Side-chain substitutions in a nanobody designed against ArdR

The starting design was a 122-residue nanobody that sat against the antirestriction protein ArdR from Gammaproteobacteria, mainly through CDR2. Every structure and binding outcome here is a computer prediction, and none was measured. Numbering runs sequentially along each chain and follows no antibody scheme.

Target sequence: MTNLCEALRATANKWRKINQDHRGGIVMIWQGTVYGWKDSLRDASHERPGVFAVDETGHIFIAAGGDDYNGAKGWVAADLDKQ

Starting nanobody: EVQLQASGGGLVQAGGSLRLSCAASGSLKGYNEFAWYRQSPGKERELVAKSLYGVTAYADSVKGRFTISNDAAKNTVDLQMNSLKPEDTAVYYCNAGKVRFNSGLEVTSSVWGQGTQVTVSS

Co-folded model of the target and the binder:
Amino acid sequence: MTNLCEALRATANKWRKINQDHRGGIVMIWQGTVYGWKDSLRDASHERPGVFAVDETGHIFIAAGGDDYNGAKGWVAADLDKQ
Amino acid sequence: EVQLQASGGGLVQAGGSLRLSCAASGSLKGYNEFAWYRQSPGKERELVAKSLYGVTAYADSVKGRFTISNDAAKNTVDLQMNSLKPEDTAVYYCNAGKVRFNSGLEVTSSVWGQGTQVTVSS
Repeated sequence: MTNLCEALRATANKWRKINQDHRGGIVMIWQGTVYGWKDSLRDASHERPGVFAVDETGHIFIAAGGDDYNGAKGWVAADLDKQ
Repeated sequence: EVQLQASGGGLVQAGGSLRLSCAASGSLKGYNEFAWYRQSPGKERELVAKSLYGVTAYADSVKGRFTISNDAAKNTVDLQMNSLKPEDTAVYYCNAGKVRFNSGLEVTSSVWGQGTQVTVSS
């Protein structure tokens, strides 16, 4: 089975190939689709809980806590348990 | 806690399509992990498709042929099955979960639907 980490990394890598002027930072993914990029892992409260972030090295984070109105409480490393 | 009800199984010829649907008895608000499993006689149950916060993954044997989706408005989790093969014959089960991330992934709730039989004739 293709695991979820592989799916997220593939999605982010595809976006970065098209957007080579956006180096570093994090690619933000909502419901499997890239919607934005930030130059660093910051401002989780601007994002909905459940947004994934993928950095340039393939580390995966999720916007955790909070709610849709207030945004997430913070970025946390996505569980790296193997699928 | 919600109850899940799977439907859409049946008999179909190879090459055909079926759409399985898993309806929830109540709101799926807060449910962010969805999965379909299947089990053939004499074999272990296997994960067929999974969705976590809308990010999907599939078993290699069904990749490109099956699609998991959920519709919050309809309160359902579906599995579209195309290009069916006799090897896809199994009882299919749906599962929904509430997960959260702290220092790692934590499952806070998990519910299963009753199985629905899919039979693919050659």

In CDR2, Leu52 and Ala57 rested on the target's helical Leu4, Val55 on its Leu8 and Phe52, and Tyr53 on its strand residues Gly50, Phe52 and Ile62. The binder's Tyr58 made a backbone hydrogen bond with target Thr2, framework Leu47 lay against Met1, and Phe101 in CDR3 covered Ile62 and Ala78.

The variant with asparagine 102 to threonine and glycine 104 to valine, both in CDR3, was predicted to perform worse than the starting design. Position 102 only grazed target Val76 either way, and 104 had no lasting contact. Two β-branched residues may have constrained the loop while adding no packing.

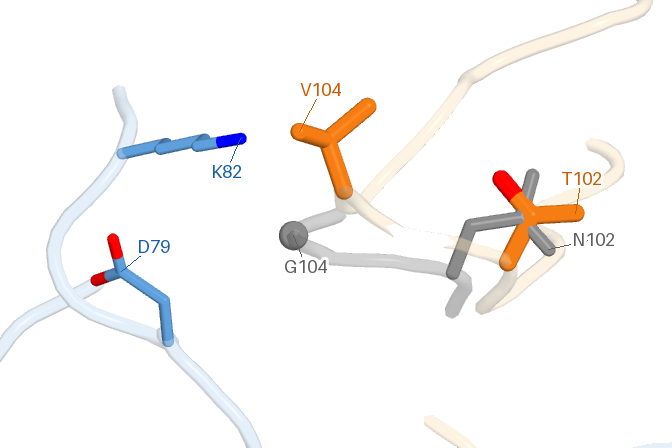
Asparagine 102 to threonine and glycine 104 to valine, with old side chains gray, new ones orange, and target Asp79 and Lys82 blue. The close-ups each come from a single predicted structure, whose polar contacts are dashed; only those that persist from model to model count as bonds in the text.

When glutamate 106 to arginine was introduced into the starting design, predicted binding weakened. This CDR3 glutamate had no steady partner, whereas arginine formed a salt bridge with target Asp81. That gain does not explain the result, although exposed salt bridges often contribute little because water competes for both charges.

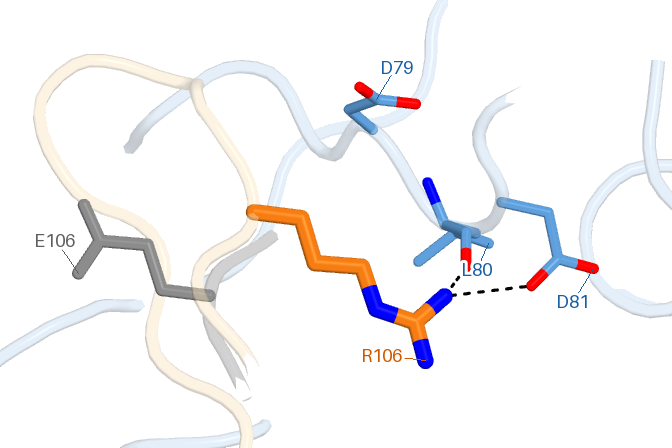
Glutamate 106 to arginine, with target Asp79, Leu80 and Asp81.

Asparagine 102 to glycine was modeled with glycine 104 to arginine, and the pair appeared to impair binding. Gly102 still just brushed target Val76, and Arg104 found no partner. The contacts left the decline unexplained.

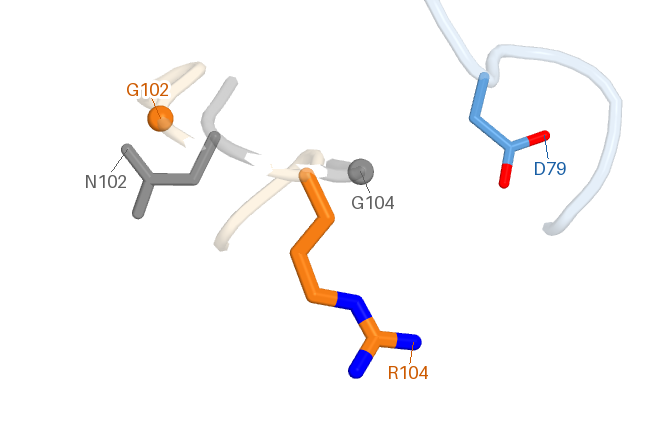
Asparagine 102 to glycine and glycine 104 to arginine, with target Asp79.

The variant with glycine 54 to asparagine and leucine 105 to arginine behaved as a severely compromised binder in the model, and could not be placed reliably on the target. Gly54 in CDR2 had skimmed the target's Gln31 and Gly32, and Leu105 in CDR3 its Asp79. A side chain at 54 may have crowded the target loop, but either substitution could have been responsible.

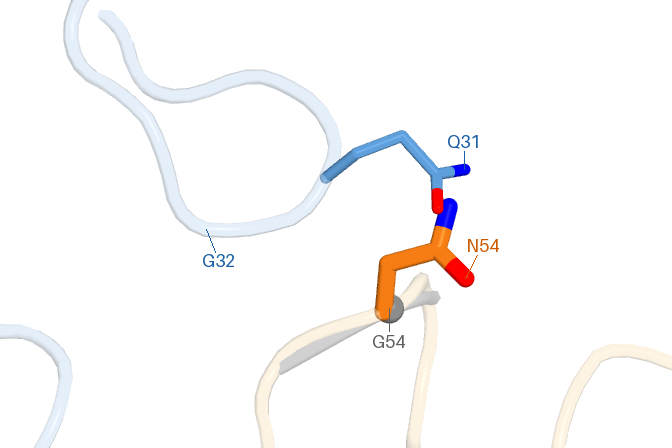
Glycine 54 to asparagine, with the variant laid onto the earlier pose beside target Gln31 and Gly32.

Alanine 57 to valine with glycine 104 to isoleucine sharply lowered predicted affinity. No dependable binding orientation emerged. Ala57 had fitted against target Leu4, where valine may have been too bulky, though losing the flexible Gly104 could also have mattered.

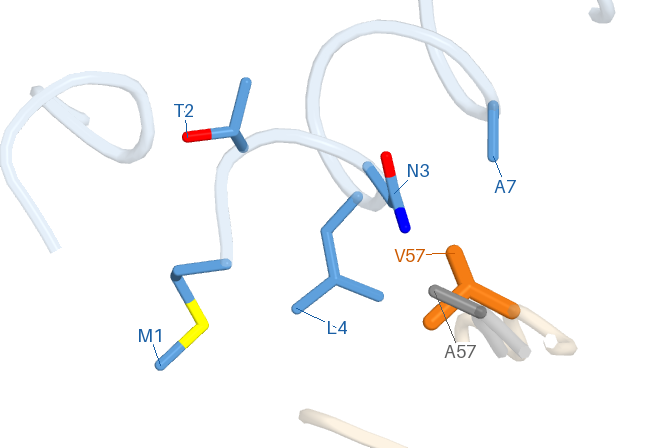
Alanine 57 to valine, with target residues including Asn3, Leu4 and Ala7.

The variant with tyrosine 58 to arginine and leucine 105 to valine was predicted to perform far worse than the starting design. Its position on the target was uncertain. Tyr58 had bonded to target Thr2 through its backbone, which arginine could also do in principle, and Leu105 had made only slight contact, so the old contacts offered no clear cause.

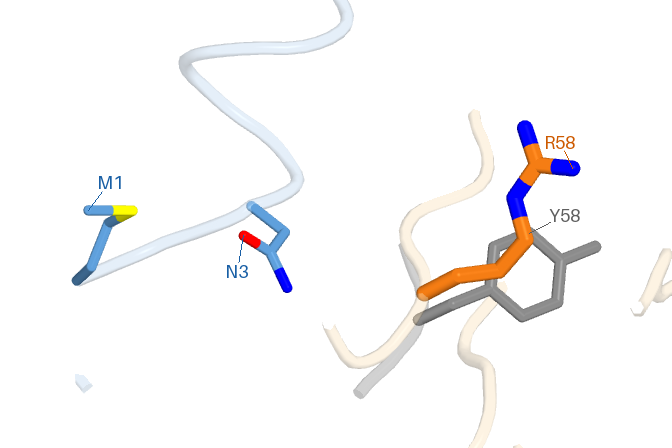
Tyrosine 58 to arginine, with target Met1 and Asn3.

When glycine 54 to serine and leucine 105 to phenylalanine were introduced, predicted binding was greatly weakened. Again no trustworthy complex resulted. Even a small side chain may have been unwelcome beside target Gln31 and Gly32, but its effect could not be separated from that of the rigid ring at 105.

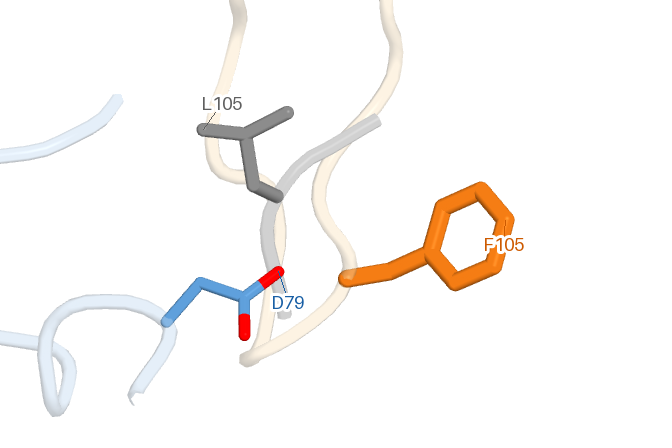
Leucine 105 to phenylalanine, with the variant laid onto the earlier pose beside target Asp79.

Tyrosine 53 to methionine was modeled with phenylalanine 101 to isoleucine, and together they appeared to enhance binding. Met53 kept the packing on target Phe52 and Ile62 but not Gly50. Ile101 kept Ile62, traded Ala78 for Ala64, and formed a backbone hydrogen bond with target Gly65. Slimmer, nonaromatic side chains plausibly let the loops settle more closely on the target's strands. Both were carried forward.

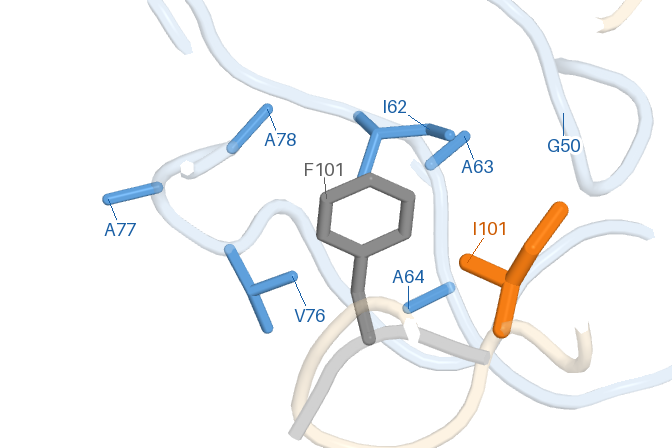
Phenylalanine 101 to isoleucine, with target residues including Ile62, Ala64 and Ala78.

The variant with asparagine 32 to lysine and glutamate 33 to leucine behaved as a better predicted binder than the best design so far. Neither CDR1 position had steady target contact before or after. Elsewhere, the binder's Leu52 reached target Leu80, Met53 picked up Gly50, and Leu105 packed on Ile62, while Leu47 left Met1. This suggested an indirect effect, perhaps through support of the neighboring loops. Both substitutions were kept.

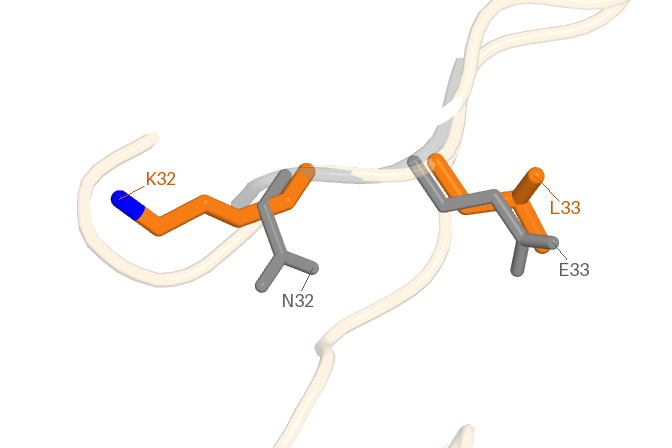
Asparagine 32 to lysine and glutamate 33 to leucine, with no target residue close enough to draw.

Serine 103 to leucine raised predicted affinity over the best design so far. Like serine, the leucine only brushed target Ala64 and Val76. However, the binder's Val55 now packed on target Leu80, and its Leu105 on Ala78, so the substitution may have favored a better-fitting CDR3 shape. It was kept.

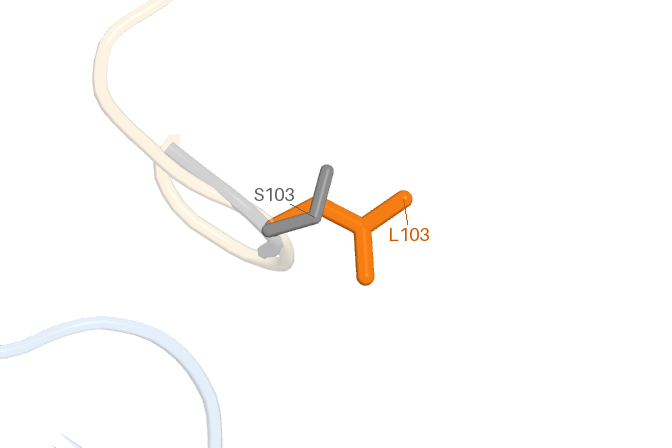
Serine 103 to leucine, with no target residue close enough to draw.

The variant with glycine 54 to lysine and valine 55 to serine was predicted to perform far worse than the best design so far. It had no reliable placement. Val55 had nestled among target Leu8, Phe52 and Leu80, a greasy patch that a small hydroxyl side chain would cover poorly. Lysine also added bulk near target Gln31 and Gly32, so both may have contributed.

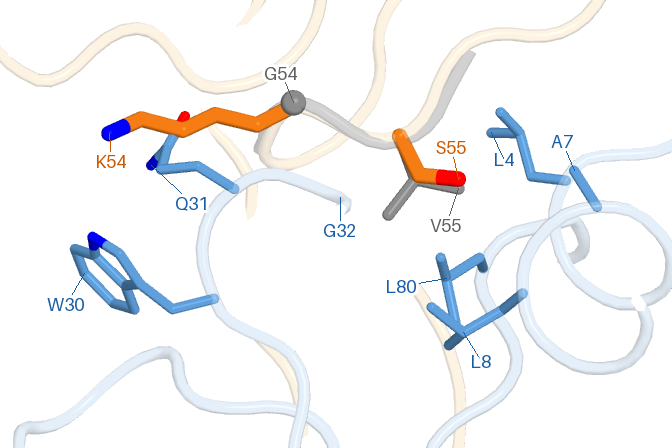
Glycine 54 to lysine and valine 55 to serine, with the variant laid onto the earlier pose near target Leu8, Gln31, Gly32 and Leu80.

When methionine 53 to tyrosine and isoleucine 101 to phenylalanine were introduced into the best design so far, predicted binding fell steeply. These restored the original aromatics. Tyr53 lost target Phe52, which the binder's Leu52 picked up. Phe101 lay across target Ile62, Val76, Ala78 and Leu80 but gave up Pro49. The backbone bonds from binder positions 101 and 102 to target Gly65 vanished, as did the packing of Val55 on Leu80 and Leu105 on Ile62. The rings seemed to gain surface at the expense of the surrounding fit.

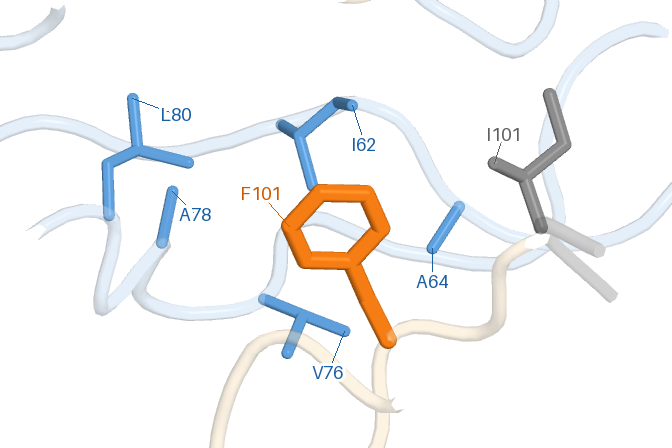
Isoleucine 101 to phenylalanine, with the old binder laid onto the new pose beside target Ile62, Val76, Ala78 and Leu80.

Glycine 54 to alanine was modeled with tyrosine 58 to arginine, and the pair appeared to impair binding severely. Ala54 packed on target Gln31, while position 58 stayed in glancing contact with Met1 and Thr2. The binder's Lys50 gained a hydrogen bond to the target's Gln83 backbone, but Leu52 and Val55 lost target Leu80, and Met53 lost Ile62. The added methyl may have nudged CDR2 out of place, though arginine could share the blame.

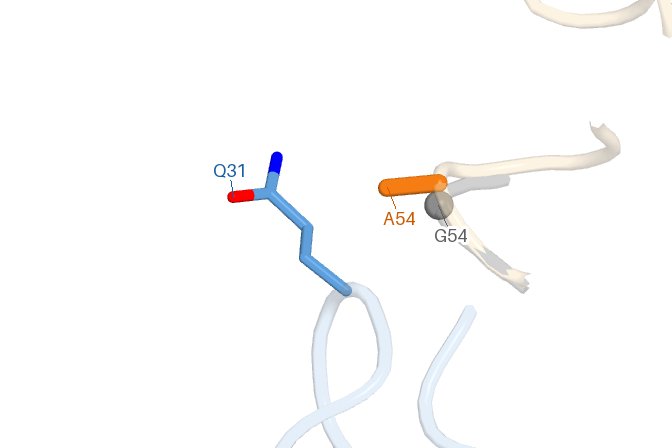
Glycine 54 to alanine, with target Gln31.

The variant with tyrosine 58 to histidine and glutamate 106 to glutamine was predicted to bind about as well as the best design so far. His58 skimmed target Met1 and Thr2 as tyrosine had, Gln106 lost a faint contact with target Gln83, and the binder's Asp60 came to rest on Met1. These conservative changes at the rim seemed to be tolerated, but were not kept.

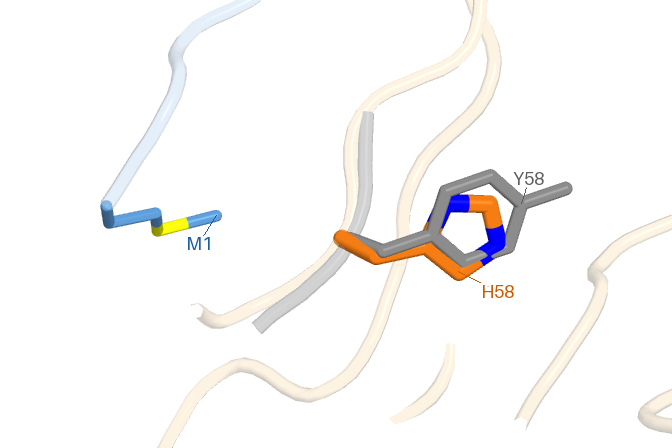
Tyrosine 58 to histidine, with target Met1.

Leucine 105 to isoleucine lowered predicted affinity relative to the best design so far. Isoleucine retained target Ile62, Leu80 and Gln83 but exchanged Ala78 for Phe52. The binder's Lys50 and Leu52 gained contacts with Gln83, and Ile101 moved from target Pro49 to Ala64, while Leu52 and Val55 both lost Leu80. Since the two residues are isomers, shape was the likely cause, with branching nearer the backbone disturbing the shared packing.

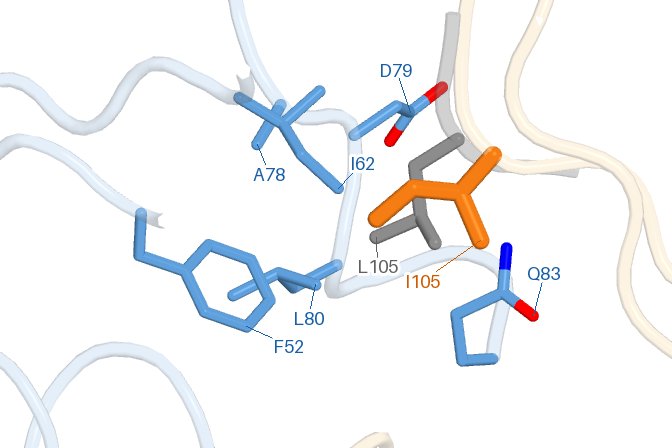
Leucine 105 to isoleucine, with target residues including Phe52, Ile62, Ala78 and Leu80.

The variant with methionine 53 to tyrosine and asparagine 102 to glycine was predicted to perform far worse than the best design so far. Tyr53 again missed target Phe52, and Gly102 lost the backbone bond to Gly65, merely grazing Val76. The binder's Ile101 shifted from target Pro49 to Ala64, and Leu52 and Val55 came off Leu80. A stiffer ring at 53 and a looser CDR3 could each have contributed.

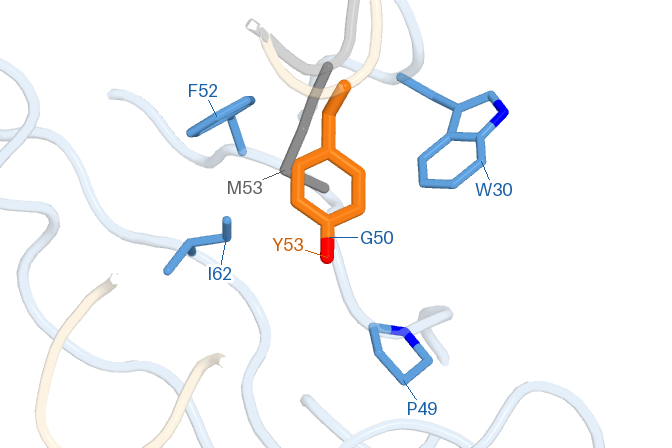
Methionine 53 to tyrosine, with target residues including Gly50, Phe52 and Ile62.

The best design overall carried Lys32, Leu33, Met53, Ile101 and Leu103. It was predicted to bind far better than the start, with a confidently modeled interface.

Final nanobody: EVQLQASGGGLVQAGGSLRLSCAASGSLKGYKLFAWYRQSPGKERELVAKSLMGVTAYADSVKGRFTISNDAAKNTVDLQMNSLKPEDTAVYYCNAGKVRINLGLEVTSSVWGQGTQVTVSS

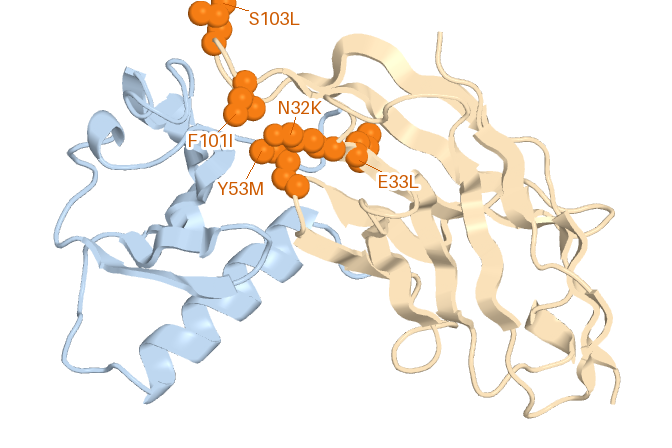
The whole final complex, with the target pale blue, the binder pale orange, and side chains that differ from the start as orange spheres.

For this target, the predictions favor closely fitted, nonaromatic hydrophobic side chains over its Leu4, Leu8, Phe52, Ile62 and Leu80. In CDR2 that means Leu52 and Val55 sharing target Leu80, a flexible Met53 on the strands, and a small Ala57 against Leu4. In CDR3 it means Ile101 and Asn102 with their backbones bonded to target Gly65, Leu105 spanning Ile62, Ala78 and Leu80, and Val107 against Gln83. Leu103 and the Lys32 and Leu33 pair appear to help indirectly.

The predictions disfavor the aromatic pair at binder positions 53 and 101, isoleucine at 105, and arginine at 106. They also argue for keeping Gly54 and Gly104 and avoiding arginine at 58 or serine at 55, although those changes were only tested in pairs. A new salt bridge or hydrogen bond at the edge was not enough to improve predicted binding, and every variant that pulled CDR2 off target Leu80 fared worse.